The target is a flavoprotein domain-containing protein from Candidatus Altarchaeales.

Target sequence: MKILWCITGAGQFLKECVEILDGNNDIKTVAISEAGEDVLKMYGIKLNTEHKILEKEQGKAFPFCGKVCKGDYDLIIAAPVTSNTVAKLAYGISDSLITVIITQAIKSAIPIYLLPTDISEGYSITPKGRKIYVKVREIDKENIERIAKQGIKILKSPKEIKNLMV

Starting minibinder sequence: HNRRLSGLSDDIVLDVVDLMSQYAGFDDDEYVDYFRNLRDYTVDELREAFERIGVDPEEAREMLRRVQ

Every structure and binding outcome here is a computed prediction, not a measurement.

## Design 1: R36V

Arg36, in the binder's second helix, rests against the target's Ala35 and Asp38 and forms a salt bridge with the latter. What happens when valine replaces it?

Result: Predicted affinity is far lower, and no reliable binding pose emerges. Valine is short and uncharged, so losing the salt bridge is a likely cause. The starting design remains the baseline.

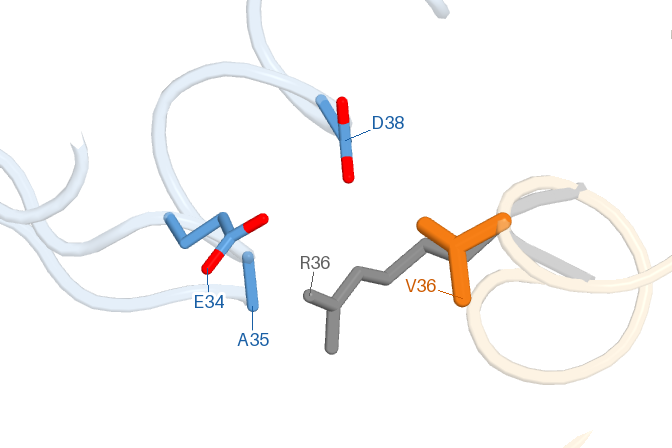
R36V is overlaid on the baseline pose, with the old side chain gray, the new one orange, and target Glu34, Ala35 and Asp38 blue. The close-ups each come from a single predicted structure, whose polar contacts are dashed; a bond that most other predictions lack is treated as absent in the text.

## Design 2: D18N

In the binder's first helix, Asp18 hydrogen-bonds to target Thr126, lies against Lys128 and forms a salt bridge with Arg130. How does asparagine fare here?

Result: Computed binding goes down sharply, and the binder's placement becomes uncertain. Asparagine has nearly the same shape but is neutral, which suggests that the negative charge matters beside these basic target residues.

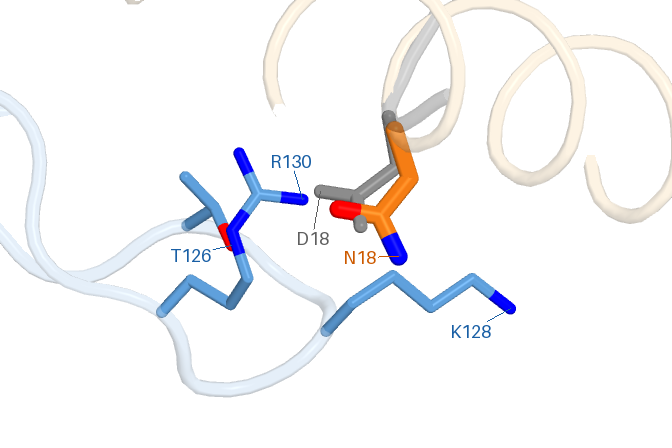
D18N is overlaid on the baseline pose beside target Thr126, Lys128 and Arg130.

## Design 3: D15P

One turn earlier, binder Asp15 forms a salt bridge with target Lys128. What does proline do in its place?

Result: The change is predicted to be strongly deleterious, leaving no dependable pose. Proline removes the charge and, lacking a backbone amide hydrogen, may also disrupt the helix. Either effect could be responsible.

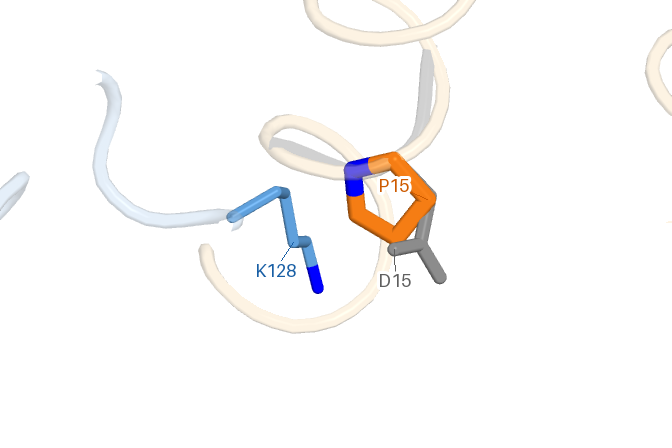
D15P is overlaid on the baseline pose near target Lys128.

## Design 4: R36K

Binder Arg36 touches target Ala35 and pairs with Asp38. What if lysine supplies the positive charge instead?

Result: The design is predicted to bind more weakly, and its pose is uncertain. The loss is smaller than with valine, so charge probably helps, while arginine's reach and broad hydrogen-bonding tip may add something further.

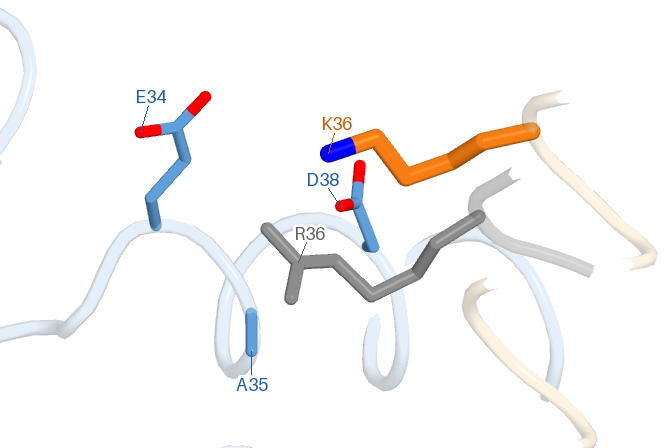
R36K is shown with target Glu34, Ala35 and Asp38.

## Design 5: L14M

Leu14, in the binder's first helix, sits against target Pro127. How does methionine, another hydrophobic residue, compare?

Result: Predicted affinity is much lower, with no well-defined complex. Hydrophobicity alone seems insufficient, perhaps because a flexible, unbranched chain offers a less definite packing surface.

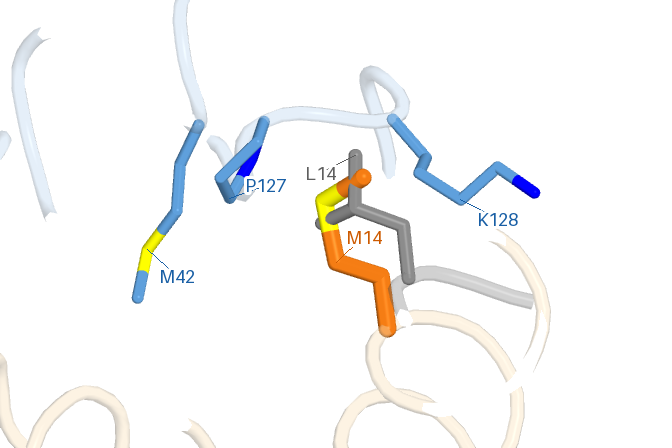
L14M appears beside target Met42, Pro127 and Lys128.

## Design 6: F35Y

Phe35, in the binder's second helix, contacts target Met42. What follows from adding a hydroxyl to its ring?

Result: The change is predicted to be beneficial, and F35Y enters the baseline. Tyr35 keeps the contact with target Met42, while binder Arg36 gains a salt bridge to target Glu34. The hydroxyl has no evident bonding partner, so the benefit may be indirect.

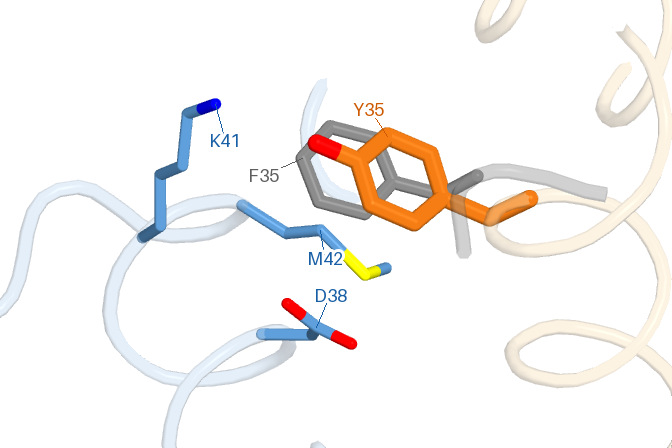
F35Y is shown with target Asp38, Lys41 and Met42.

## Design 7: L14F

In this baseline, binder Leu14 touches target Pro127 and Lys128. What is the effect of phenylalanine here?

Result: Computed binding goes up, and L14F is carried forward. The ring keeps those contacts and also reaches target Met42. A broad, rigid side chain plausibly fills this patch better than leucine or methionine. The gain comes even though binder Asp10 loses its salt bridge to target Lys41 and binder Arg36 leaves target Ala35.

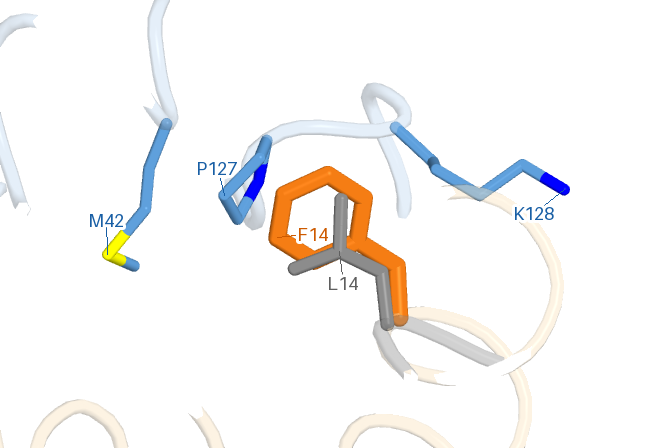
L14F is drawn among target Met42, Pro127 and Lys128.

## Design 8: S21N

Ser21, in the binder's first helix, only grazes target Ile132 and Tyr133. How does the somewhat larger asparagine do?

Result: The design is predicted to bind far more weakly and cannot be placed with confidence. The position may need a small residue, although serine's faint contacts do not explain so large a loss.

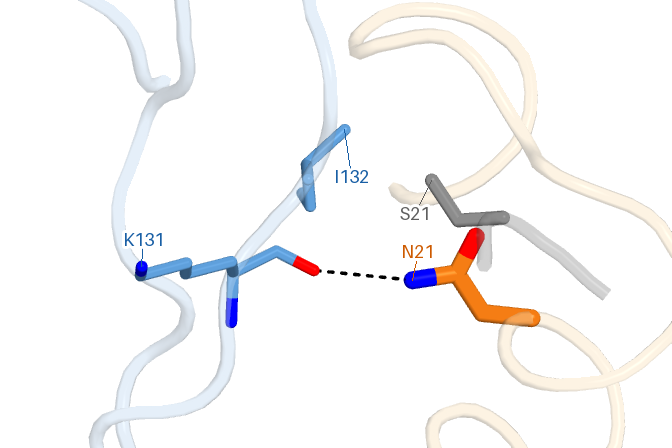
S21N appears near target Lys131 and Ile132.

## Design 9: S21W

What if binder Ser21, at the fringe of target Ile132 and Tyr133, becomes tryptophan?

Result: Computed binding goes down steeply. Binder Trp21 and Tyr31 now contact target Ile132, and binder Arg36 returns to target Ala35. However, binder Asp18 loses its hydrogen bond to target Thr126, binder Gly25 its backbone bond to target Lys135, and binder Asp27 its packing against target Asp118. Binder Asp29 also approaches the like charge of that aspartate. The bulky ring seems to shift the binder, gaining packing at the expense of polar contacts.

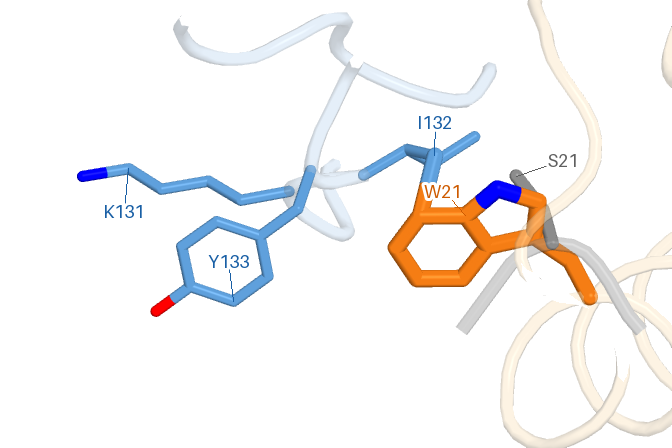
S21W is shown with target Lys131, Ile132 and Tyr133.

## Design 10: D18E

Binder Asp18 lies against target Thr126 and Arg130, with a hydrogen bond to the first and a salt bridge to the second. What happens with glutamate, which has the same charge on a longer chain?

Result: The change is predicted to be highly deleterious, and the pose is unresolved. Together with D18N, this suggests that the site needs both a negative charge and aspartate's particular reach.

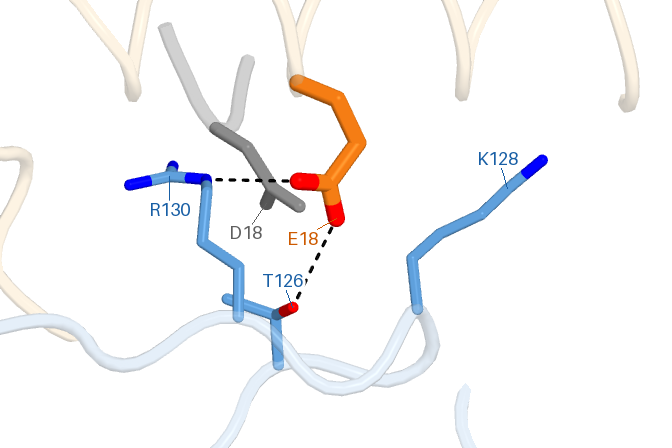
D18E appears beside target Thr126, Lys128 and Arg130.

## Design 11: V32L

Val32, in the binder's second helix, nestles against target Val39 and Met42. How does leucine compare?

Result: Predicted affinity is higher, and V32L joins the baseline. Leu32 keeps those contacts and adds target Ala35. Binder Arg36 gives up its salt bridge to target Glu34 and its packing on Asp38, though it still pairs with the charge of Asp38. Leucine probably covers this nonpolar surface more fully, and it generally suits a helix better than valine.

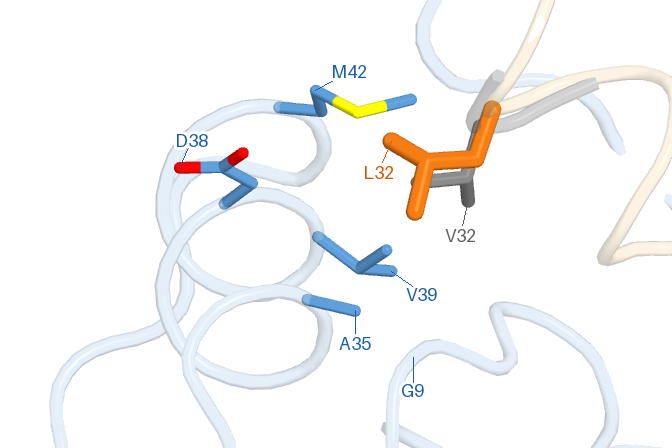
V32L is drawn among target Gly9, Ala35, Asp38, Val39 and Met42.

## Design 12: S21Y

Binder Ser21 still makes only glancing contact with target Ile132 and Tyr133. What does tyrosine, with its hydroxyl on a ring, do here?

Result: Predicted affinity is far lower, without a trustworthy pose. Asparagine, tryptophan and tyrosine differ in chemistry but are all larger than serine, so limited room is the simplest inference.

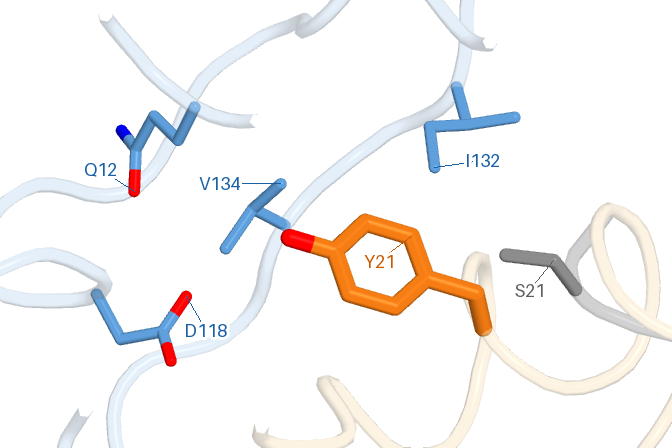
S21Y is shown with target Gln12, Asp118, Ile132 and Val134.

## Design 13: Y31N

Tyr31, in the binder's second helix, lies against target Met42, Thr126 and Pro127. What happens when it becomes asparagine?

Result: Computed binding goes down greatly, and no clear docking arrangement remains. A short polar side chain probably cannot span the separate target segments that tyrosine touches.

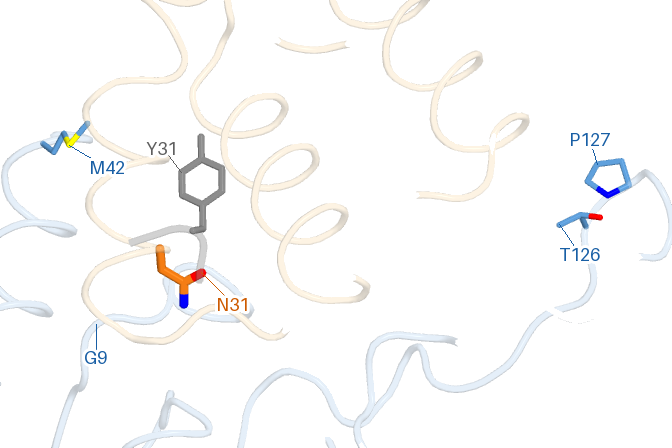
Y31N appears with target Gly9, Met42, Thr126 and Pro127.

## Design 14: Y31F

What if binder Tyr31, beside target Met42, Thr126 and Pro127, keeps its ring without the hydroxyl?

Result: The design is predicted to bind much more weakly, with its placement in doubt. The hydroxyl therefore seems important, though tyrosine's modelled contacts show no hydrogen bond to the target that would explain why.

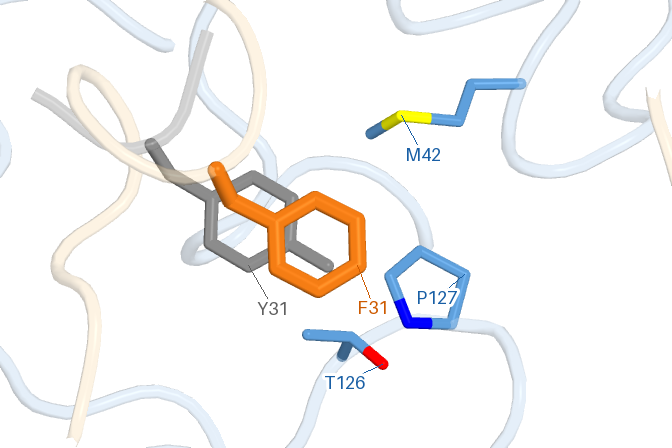
Y31F is drawn beside target Met42, Thr126 and Pro127.

## Design 15: R36T

In the current baseline, binder Arg36 touches target Ala35 and forms a salt bridge with Asp38. How does the small, polar threonine fare?

Result: The change is predicted to be strongly deleterious and yields no reliable complex. Like valine, threonine lacks both length and charge, consistent with a need to reach and pair with target Asp38.

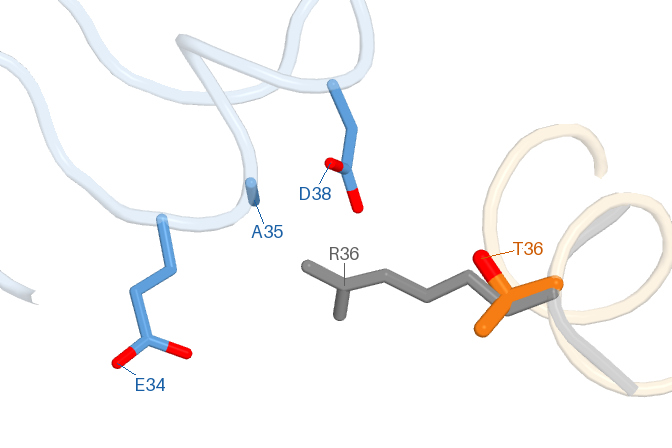
R36T is overlaid on the baseline pose near target Glu34, Ala35 and Asp38.

## Design 16: F14L

Binder Phe14 contacts target Met42, Pro127 and Lys128. With V32L now present, what does a return to leucine do?

Result: Predicted affinity is much lower. Leucine touches the same target residues, but contacts change elsewhere. Binder Asp10, Asp18 and Gln22 gain interactions with target Lys41, Lys128 and Arg130, respectively. Binder Asp15 loses its salt bridge to target Arg130, and the binder's loop loses its backbone bond to target Lys135 and its packing on Asp118. The ring may help seat the whole binder, which its immediate neighbors alone would not reveal.

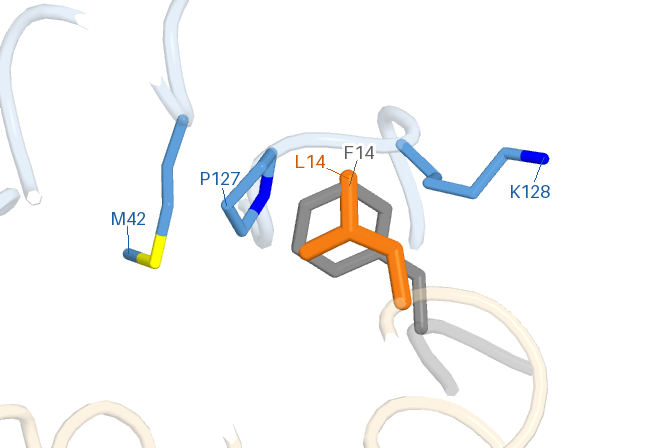
F14L is shown among target Met42, Pro127 and Lys128.

## Design 17: D27R

Asp27, in the loop between the binder's first and second helices, touches target Asp118 and sits near the negative charges of both that residue and target Asp140. What happens when arginine reverses its charge?

Result: The design is predicted to bind more tightly and becomes the baseline. Arg27 hydrogen-bonds to target Ser83 and lies against Asp118 and Arg137. Binder Asp29 also gains a hydrogen bond to target Ser83. Reduced repulsion and the new bonds probably outweigh the like charges now brought together: binder Arg27 near target Arg137, and binder Asp29 near target Asp118.

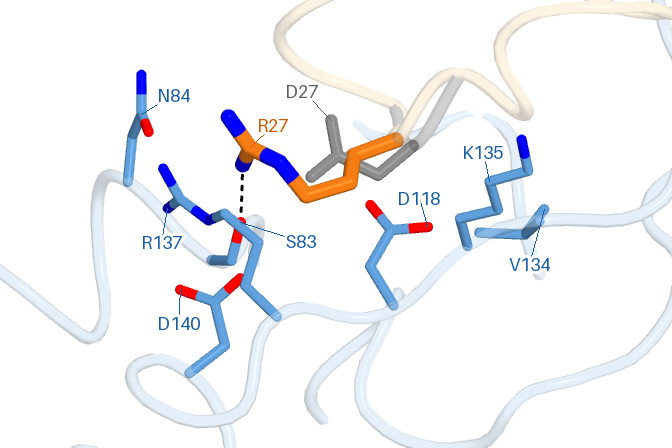
D27R appears with target Ser83, Asn84, Asp118, Val134, Lys135, Arg137 and Asp140.

## Design 18: D15L

Binder Asp15 now forms salt bridges with target Lys128 and Arg130. What is the effect of leucine here?

Result: Computed binding goes down sharply, and the pose is unsettled. Leucine, unlike proline, is comfortable in a helix, so the missing negative charge is the likeliest cause common to both changes.

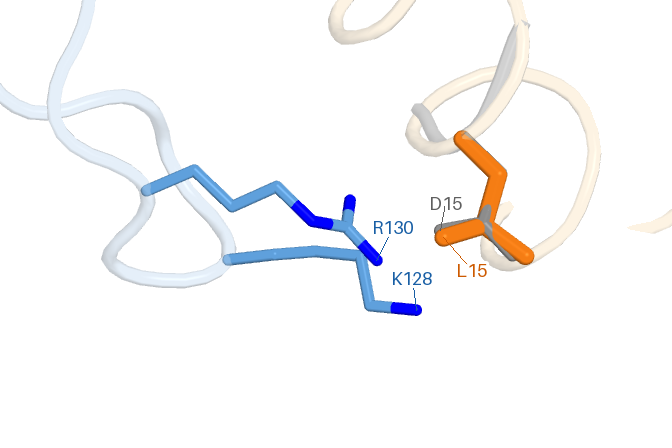
D15L is overlaid on the baseline pose beside target Lys128 and Arg130.

## The final design

Design 17 is the best overall. It carries L14F, D27R, V32L and F35Y, has a confidently modelled interface, and is predicted to bind far more tightly than the starting design.

Final sequence: HNRRLSGLSDDIVFDVVDLMSQYAGFRDDEYLDYYRNLRDYTVDELREAFERIGVDPEEAREMLRRVQ

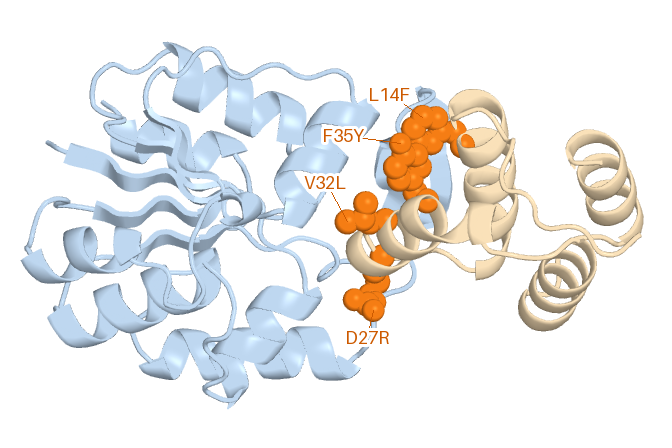
The final complex shows the target in pale blue and the binder in pale orange, with the side chains changed by L14F, D27R, V32L and F35Y as orange spheres.

The predictions favor a hydrophobic center over the target's Ala35, Val39, Met42 and Pro127, supplied by binder Phe14, Tyr31, Leu32 and Tyr35. The details matter: phenylalanine is preferred to leucine at 14, leucine to valine at 32, and tyrosine to phenylalanine at both 31 and 35.

Around that center, they favor matched charges: binder Asp15 and Asp18 toward the target's basic patch at Lys128 and Arg130, binder Arg36 toward target Asp38, and arginine over aspartate at binder position 27, near target Asp118. In the final model, the backbone of binder Tyr23 and Gly25 also bonds to target Lys135, binder Asp28 to target Gly11, Gln12 and Thr117, and binder Asp29 to target Thr82, Ser83 and Asn84, although no change tests these positions.

On the binder, the predictions disfavor enlarging Ser21, removing the charge of Asp15 or Asp18, and shortening Tyr31 or Arg36. They also warn against assuming that a similar residue will serve, since L14M, D18E, Y31F and R36K all lower predicted affinity.